# A nanobody against WhiB, residue by residue

The starting design was a 120-residue nanobody that sat with all three CDR loops against the transcriptional regulator WhiB from Saccharopolyspora. All structures and binding outcomes here were computed, and none was measured in an experiment. Numbering runs sequentially along each chain, without an antibody scheme.

Target sequence: MRSRVTEFLSSQIERVEPFAEADGWKLLHLVDRRDDRNCADIPVDVFFPAADEFNGRAQRFRLRRQIAEKCKGCPVVDECLAGAVLRGERYGSWGGVAQPDFQELGRLWRRKHAADDEPEVERVGCDATHHGTVSAYANYGCRCPDAREASRSHRAEQRARRKGVA

Starting nanobody: QVQLQESGGGLVQPGGSLRLSCTASESFDNILRMGWYRQISGKERELVARIRIFADKTDYSDSVKGRFTITRDNTKNTVYLQMNSLKRGDTAVYYCNADYATPSSSGEIWGQGTQVTVSS

Folding the sequences together gives this model.
């Protein structure tokens, strides 16, 4: 018996399959260049929720609906999802698929297309699309100066938040 | 900004063939999708055939499947629509369309249109 989540993830696999031979990095570049992306004016934290924003059933349901609505009709919604899956993104919501469903989609994709380890995100060589972000540092192992600065700034913000709250 | 240059079209008898060309001023490295729509007189513009550049996926409307073939030449940044077994119902203005994302601009662009008339 298939659950509703299993059927959803199967349909998302079908969105990615046509791109199976594509270069996920190239798709990232194309997506990032489209200024008419639905998410262009939306704070990035919406797509990178903290754990307590999807721990409970109600939080997950709300997040799923929110992400699906925000990405609906985006001119690069399929390229965004497919690119993220092909690159092996480990964090965030992509192409209308919310965290943590996106991470489960990634696991199912790798299993279905399992081979050695070549589907892994290329971990060398930042480019204009992959630098200056926490995602580039965390997900790709990018160690360019901009990615290192983004990671440093993120950790500093987390420390400052702890001091301010605690 | 990307520009599209269309060529081909014209008058042909039922059962005949035509080939349309559309050349982008931009490398296919910066184009997401490219293809043709058509507008039959009195109707809305409809998809005819489209290639997704990075998915190598081709879409055809049901009305042209098996008769029309879209292909591409990456070295010339050109797509071709081979139209075979043409019918009177294929009479329309055919518009090239591209979705692109260059470092300097992005969006959707349409050609000016090419008349195809199928008449005996």
């Amino acid at each position: 018996m298939r659950s509703r989540v299993t059927e959803f993830l199967s349909s998302q696999i079908e969105r990615v399959e046509p791109f199976a031979e594509a270069d996920g990095w190239k798709l990232l570049h194309l997506v990032d260049r489209r200024d008419d992306r639905n998410c262009a004016d939306i704070p990035v934290d919406v797509f990178f929720p903290a754990a307590d924003e999807f721990n409970g059933r109600a939080q997950r349901f709300r997040l799923r609906r929110q992400i699906a609505e925000k990405c609906k009709g985006c001119p690069v919604v399929d390229e965004c999802l497919a690119g993220a899956v092909l690159r092996g993104e480990r964090y965030g919501s992509w192409g209308g698929v919310a965290q943590p469903d996106f991470q489960e989609l990634g696991r199912l994709w790798r299993r279905k297309h399992a081979a050695d380890d070549e589907p892994e995100v290329e971990r060398v060589g930042c480019d204009a699309t992959h630098h200056g972000t926490v995602s580039a540092y965390a997900n790709y192992g990018c160690r360019c100066p901009d990615a290192r600065e983004a990671s440093r700034s993120h950790r500093a913000e987390q420390r400052a938040r702890r001091k301010g709250v605690a | 900004q990307v520009q599209l240059q269309e060529s081909g079209g014209g008058l042909v008898q039922p059962g005949g063939s035509l080939r349309l060309s559309c050349t982008a001023s931009e490398s296919f490295d910066n184009i997401l999708r490219m293809g043709w729509y058509r507008q039959i007189s009195g109707k809305e513009r409809e998809l005819v055939a489209r290639i997704r550049i990075f998915a190598d996926k081709t879409d055809y409307s049901d009305s042209v499947k098996g008769r029309f073939t879209i292909t591409r030449d990456n070295t010339k940044n050109t797509v071709y629509l081979q139209m075979n077994s043409l019918k009177r119902g294929d009479t329309a203005v055919y518009y090239c369309n591209a979705d692109y994302a260059t470092p300097s601009s992005s969006g959707e662009i349409w050609g000016q249109g090419t008349q195809v008339t199928v008449s005996s």

CDR2 lay against the target's loop residues P18 and F19 and the helix carrying K26, L27 and L30. CDR1 reached from that helix across to the target's P75 and E79, while CDR3 covered the target's R33 and R34. Both chains had an arginine at position 33, so I specify which is meant. Each design below was made from, and compared with, the best one so far, called the incumbent.

## Around the target's P18 and F19

The first replacement was D56→T in CDR2, where the aspartate had no steady contact with the target. It was predicted to be advantageous, and the design became the incumbent. T56 hydrogen-bonded to the backbone of the target's P18, including through its own backbone. A small, neutral residue may have helped the loop settle there, since burying threonine costs less than burying a charge.

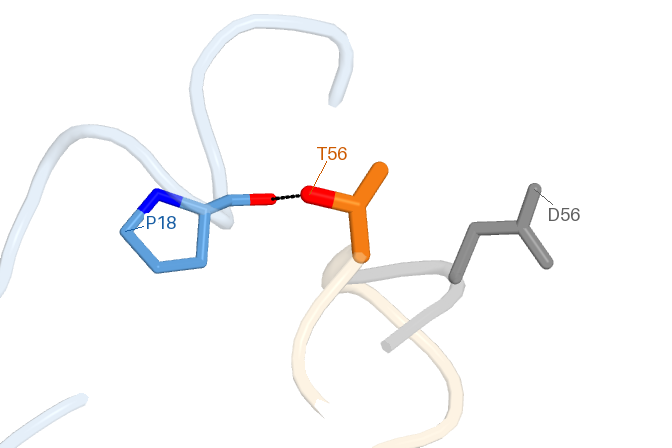
D56→T beside the target's P18, with the old side chain in gray, the new one in orange and target residues in blue. Throughout, dashed lines are the polar contacts of just the one model drawn; a bond that most other predictions lack is treated as absent in the text.

The next design combined I31→F in CDR1 with R52→T in CDR2. I31 had no steady target contact, whereas R52 formed salt bridges with the target's D78 and E79. Predicted affinity rose, and both replacements were carried forward.

F31 only grazed the target's L30, and T52 packed against its F19. Binder L32 also picked up the target's V76, while binder D99 lost its salt bridge to the target's R34. Closer nonpolar packing may have outweighed the lost charge pairs, but neither replacement was tested alone, so neither can take the credit.

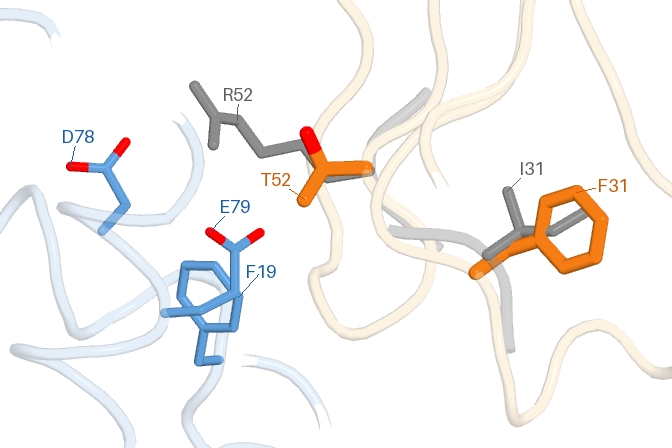
R52→T and I31→F, shown with the target's F19, D78 and E79.

## CDR1 between the target's L30 and E79

Binder L32 was nestled among the target's L30, R34, V76 and E79 when L32→I was tried. The change was predicted to be tolerated, with no clear gain, so leucine stayed. Isoleucine, which branches closer to the backbone, kept R34 and E79 but missed L30 and V76. Meanwhile binder D99 regained its salt bridge, and binder S106 hydrogen-bonded to the backbone of the target's D35. These gains may have offset the reduced packing.

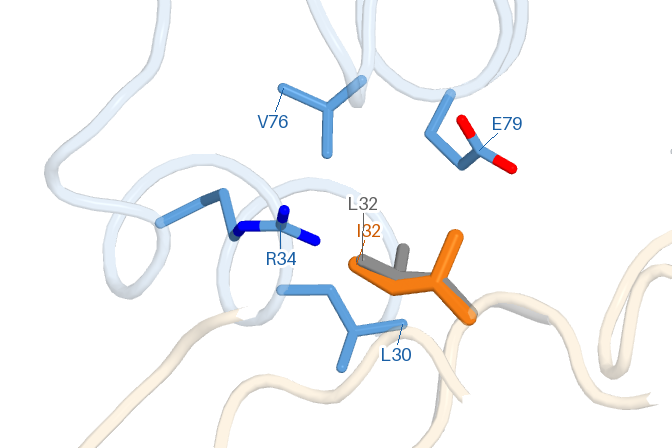
L32→I among the target's L30, R34, V76 and E79.

F31→Y added a hydroxyl to a binder ring that only skimmed the target's L30. The result was a large predicted loss. Tyrosine skimmed L30 just as phenylalanine had, so the local contacts did not explain it. Elsewhere, binder L32 lost V76 and T56 lost a hydrogen bond to the P18 backbone, although K57 gained a salt bridge with the target's D78. The hydroxyl may have disturbed the way the loops sat.

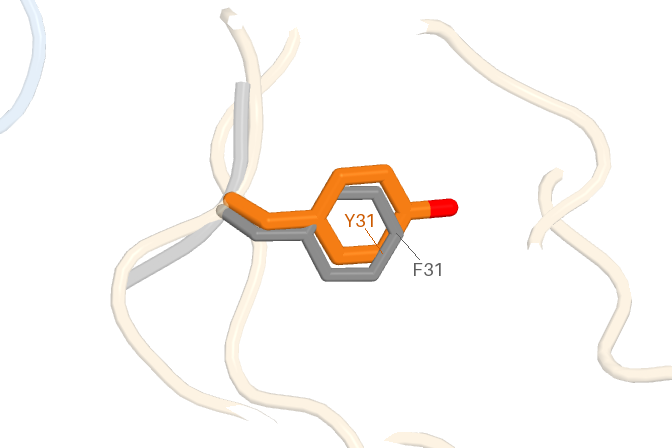
F31→Y, with no target residue near enough to be drawn.

Binder R33→E reversed the charge of a residue that formed a salt bridge with the target's E79 and a hydrogen bond to the backbone of P75, while lying near the like-charged target R34. This was predicted to diminish binding sharply, and no reliable bound arrangement emerged. Glutamate could not donate that hydrogen bond and would have faced another acid in E79. Any relief from the repulsion by R34 apparently fell well short of compensating.

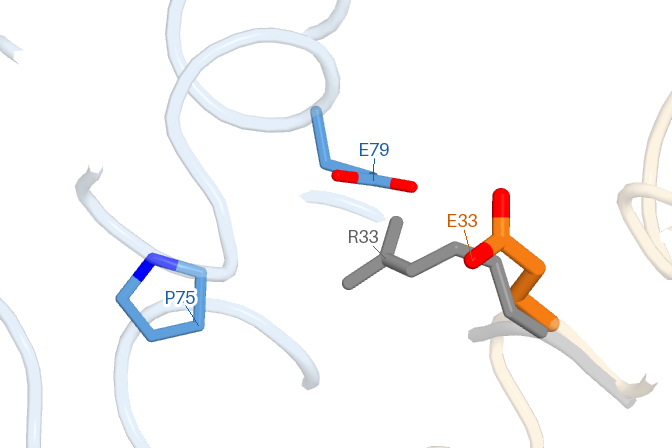
Binder R33→E laid onto the earlier design's pose, with the target's P75 and E79.

At binder position 30, N30→I replaced an asparagine that in this incumbent made only glancing contact with the target's L30 and R33. It was computed to be strongly unfavorable, and the nanobody could not be placed with confidence. Such light contacts offered little explanation. One possibility is that a bulky, β-branched side chain did not suit the shape of CDR1.

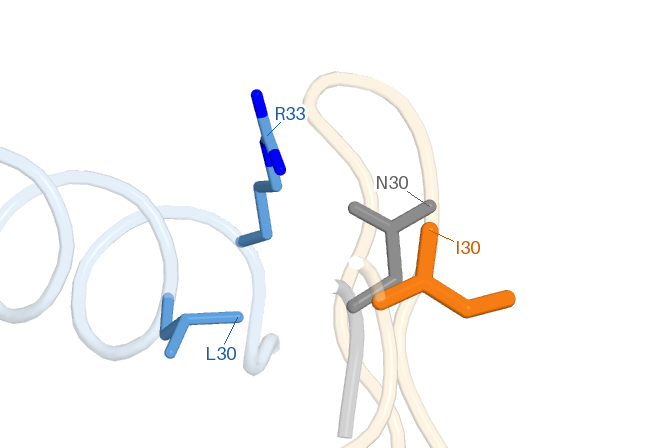
N30→I superimposed on the earlier design's pose, near the target's L30 and R33.

## CDR3 over the target's R33 and R34

Binder S106 hydrogen-bonded to the backbone of the target's R33 and rested against R34. S106→E put an acid beside these arginines, and predicted affinity fell steeply. E106 made no steady target contact. Binder A101 lost its packing on the target's L30 and R34, and P103 lost its packing on the target's R33, though the D99 salt bridge returned. Complementary charge was apparently no substitute for a close fit.

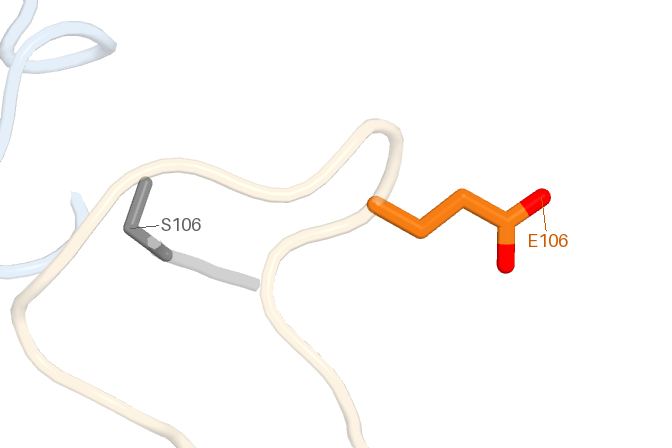
S106→E with the old binder laid onto the new pose, where no target residue is close enough to draw.

S106→R tried the opposite charge in place of the same serine and its contacts with the target's R33 and R34. It was predicted to be severely damaging. R106 also found no stable partner, and binder A101 lost the target's L30, while D99 again recovered its salt bridge. Since both charges fared badly, the likelier cause was side-chain length or loss of the serine's hydrogen bond.

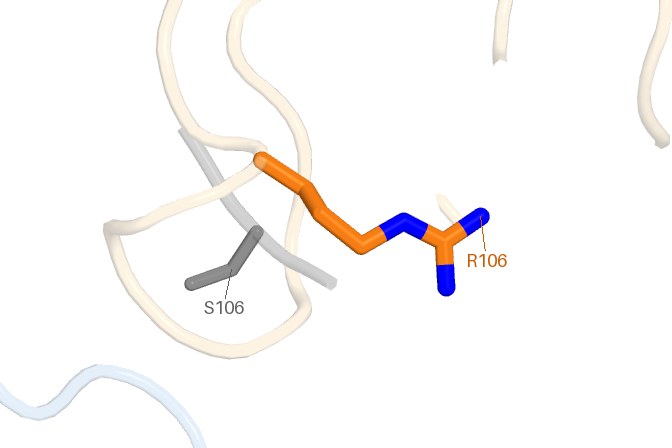
S106→R with the old binder superimposed on the new pose and no target residue within drawing range.

## CDR2 along the K26 to L30 helix

Binder F54 lay across the target's F19, K26, L27 and L30. F54→H was predicted to boost binding, and this design became the incumbent. Histidine kept the helix contacts and gave up F19. Binder N30 gained a hydrogen bond to the target's K26, and D99 re-formed its salt bridge with R34. A smaller, more polar ring may have covered the leucines adequately while letting neighboring polar groups line up.

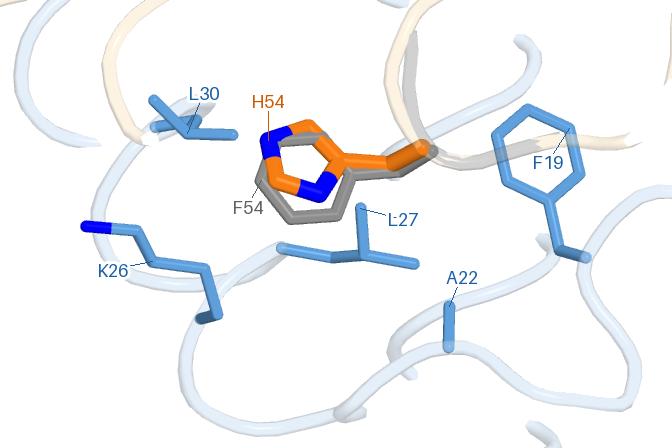
F54→H with the target's F19, A22, K26, L27 and L30.

Next door, A55→L enlarged a binder side chain that packed against the target's P18 and F19. A large predicted loss followed. Leucine touched the same residues, but binder T56 lost its hydrogen bonding to the P18 backbone, and N30 lost its bond to K26. The extra bulk probably held CDR2 away from a surface that alanine already fitted.

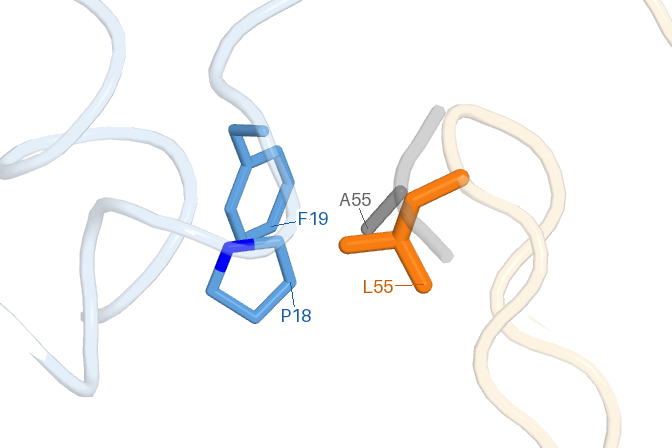
A55→L against the target's P18 and F19.

T52→K and H54→W were then introduced together. Binder T52 had packed on the target's F19, and H54 on K26, L27 and L30. The pair was computed to be unfavorable, though less so than A55→L.

K52 only brushed the target's D78, while W54 kept the helix contacts and added F19. Binder D29 traded its salt bridge with the target's K26 for a backbone hydrogen bond, and binder R33 came close to the like-charged target R34. The larger residues may have shifted the fit, but the loss could not be assigned to either one.

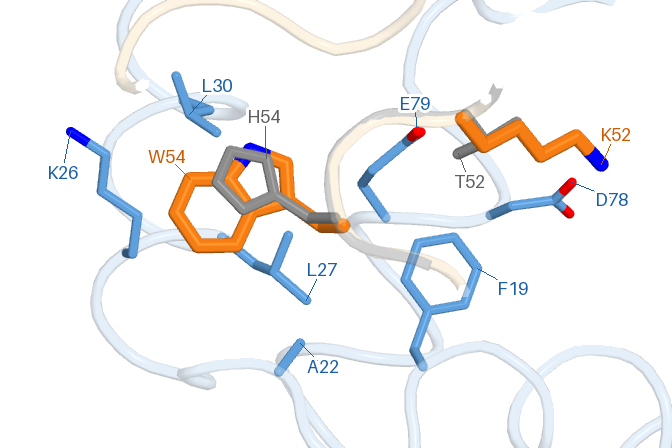
H54→W and T52→K, shown with the target's F19, A22, K26, L27, L30, D78 and E79.

## Polar contacts in CDR1 and CDR2

Binder R33→L put a hydrophobic side chain in place of the arginine that bonded to the target's E79 and P75 backbone. It was predicted to be highly damaging, and no convincing complex was obtained. Leucine introduced no negative charge, so the earlier glutamate result probably reflected more than repulsion. Both variants lacked arginine's reach, positive charge and hydrogen-bond donors.

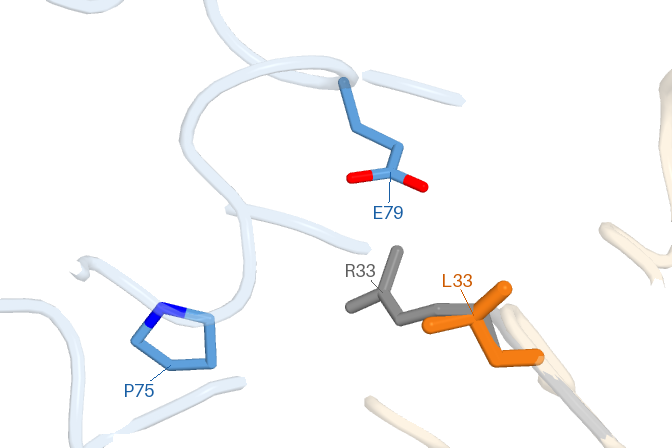
Binder R33→L placed on the earlier design's pose, beside the target's P75 and E79.

By now binder N30 was hydrogen-bonding to the target's K26 and R33. With N30→A, predicted affinity held about level, and the incumbent kept asparagine. Alanine made only faint contact with the target's L30, and binder A101 lost its backbone hydrogen bond to the target's R33. The asparagine's bonds therefore seemed dispensable. This suggested that isoleucine's problem had been bulk or branching, although it was tested in an earlier incumbent.

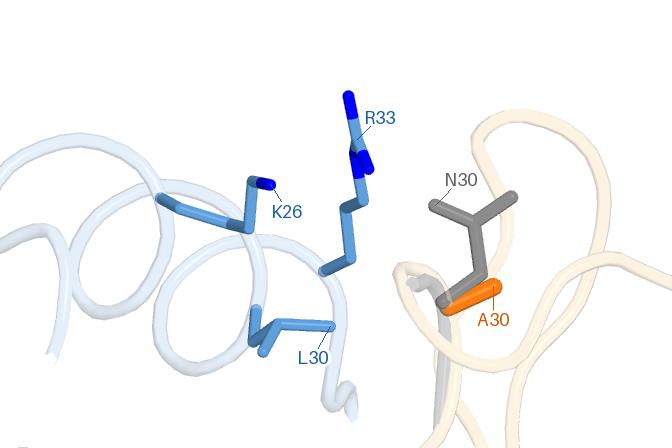
N30→A with the target's K26, L30 and R33.

T56→D restored the starting residue where threonine hydrogen-bonded to the backbone of the target's P18. The reversal was computed to be neutral, and T56 was retained. Aspartate kept the backbone-to-backbone bond and lost only the additional hydrogen bonding to P18. Threonine's early advantage thus seemed to depend on context: after the other replacements, the loop may have been positioned well enough to reach P18 with either residue.

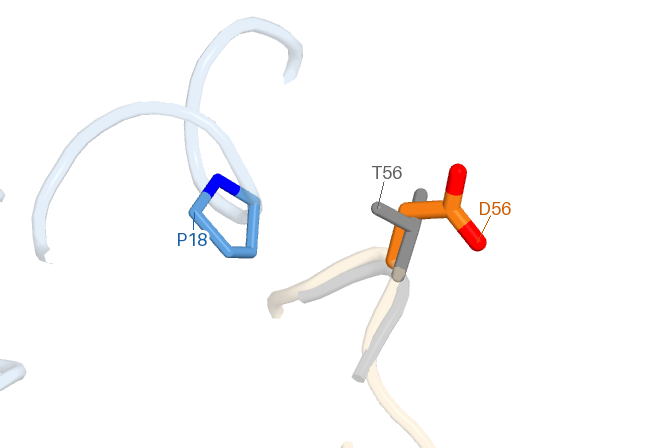
T56→D next to the target's P18.

Binder R33→G removed the side chain altogether, and with it the group that reached the target's E79 and P75. Predicted affinity dropped sharply, with no trustworthy binding geometry. Glycine may also have loosened CDR1, but the simplest reading of the acidic, hydrophobic and minimal replacements together was that the arginine's own interactions anchored the interface.

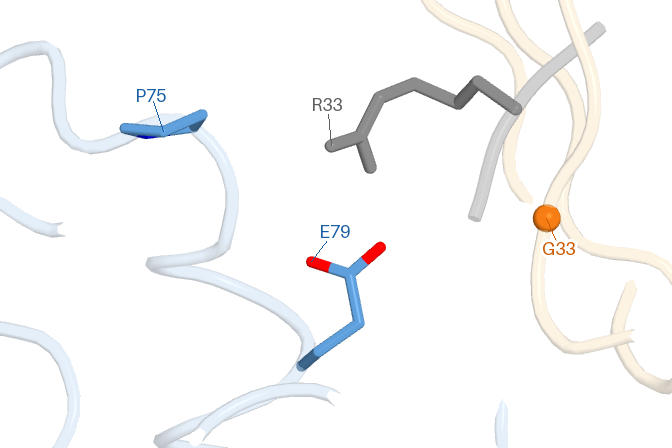
Binder R33→G, shown with the target's P75 and E79.

## The CDR1 edge at the target's K26

Binder D29 packed against the target's K26 and formed a salt bridge with it. D29→E, which lengthened the acid by one carbon, was predicted to be tolerated and did not displace the incumbent. Glutamate kept the salt bridge without the packing, presumably because the flexible lysine could meet an acid of either length.

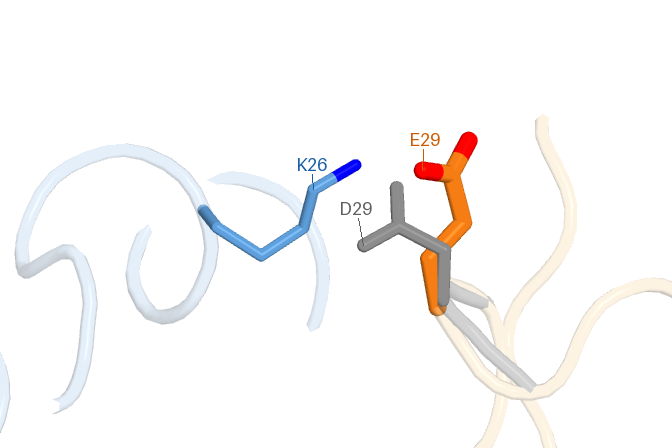
D29→E beside the target's K26.

D29→S removed the charge that paired with the target's K26 and shortened the side chain that lay against it. There was no clear predicted gain or loss, so aspartate stayed. S29 made a backbone hydrogen bond to K26 instead. The salt bridge was probably worth little, as is common for charge pairs exposed to water.

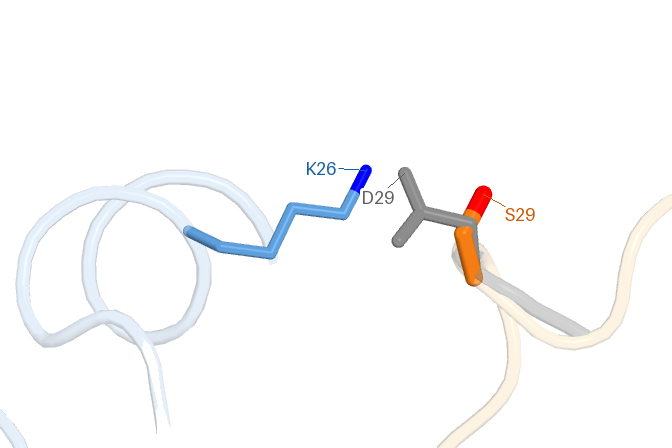
D29→S beside the target's K26.

D29→N kept the shape of the aspartate that packed and paired with the target's K26, but made it neutral. Predicted affinity was again essentially unchanged, and the incumbent stood. Asparagine packed on K26 and made a backbone hydrogen bond to it, supporting the inference that this position did not need a charge.

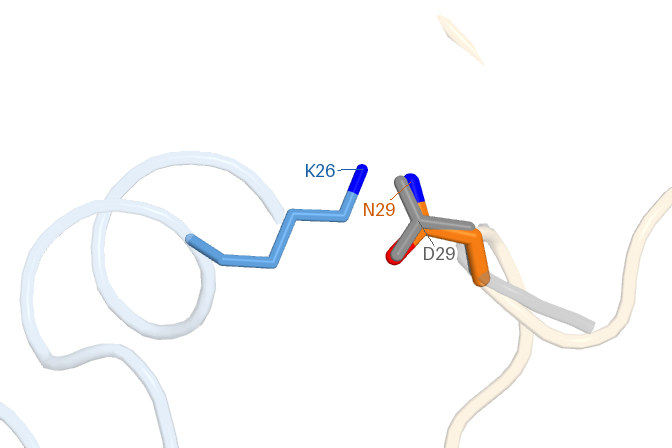
D29→N beside the target's K26.

## The whole interface

The best design overall was the one produced by F54→H, which also carried I31→F, R52→T and D56→T. Its predicted binding was far better than that of the starting nanobody, and its interface was modelled with confidence.

Final nanobody: QVQLQESGGGLVQPGGSLRLSCTASESFDNFLRMGWYRQISGKERELVARITIHATKTDYSDSVKGRFTITRDNTKNTVYLQMNSLKRGDTAVYYCNADYATPSSSGEIWGQGTQVTVSS

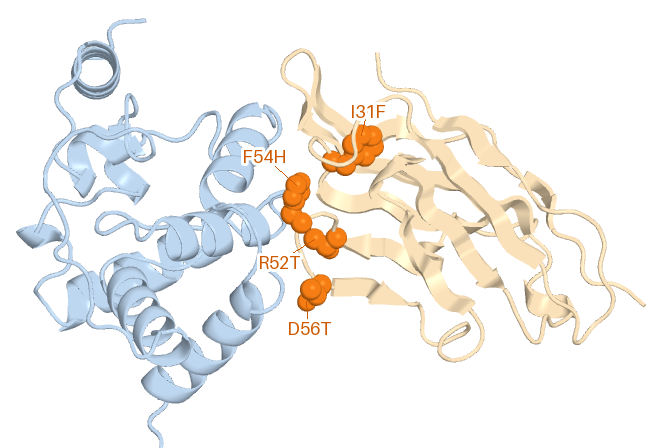
The final complex, with the target in pale blue, the binder in pale orange and the side chains that differ from the start as orange spheres.

Above all, the predictions favored arginine at binder position 33, reaching the target's E79 and P75 backbone. Beside it, they accepted leucine or isoleucine at 32. In CDR2 they favored compact residues: histidine at 54 on the K26 to L30 helix, alanine at 55 against P18 and F19, and a backbone at 56 close enough to bond with P18. Threonine at 52 and phenylalanine at 31 were favored as a pair. In CDR3, serine was preferred at 106, with A101 and P103 lying close over the target's R33 and D99 paired with R34.

Binder position 29 accepted every small or medium polar residue tried, and position 30 accepted asparagine or alanine. The predictions argued against replacing the binder's R33, and against isoleucine at 30, tyrosine at 31, leucine at 55, long charged residues at 106, and lysine at 52 combined with tryptophan at 54. Apart from the anchoring arginine, they favored a close fit over added bulk or charge.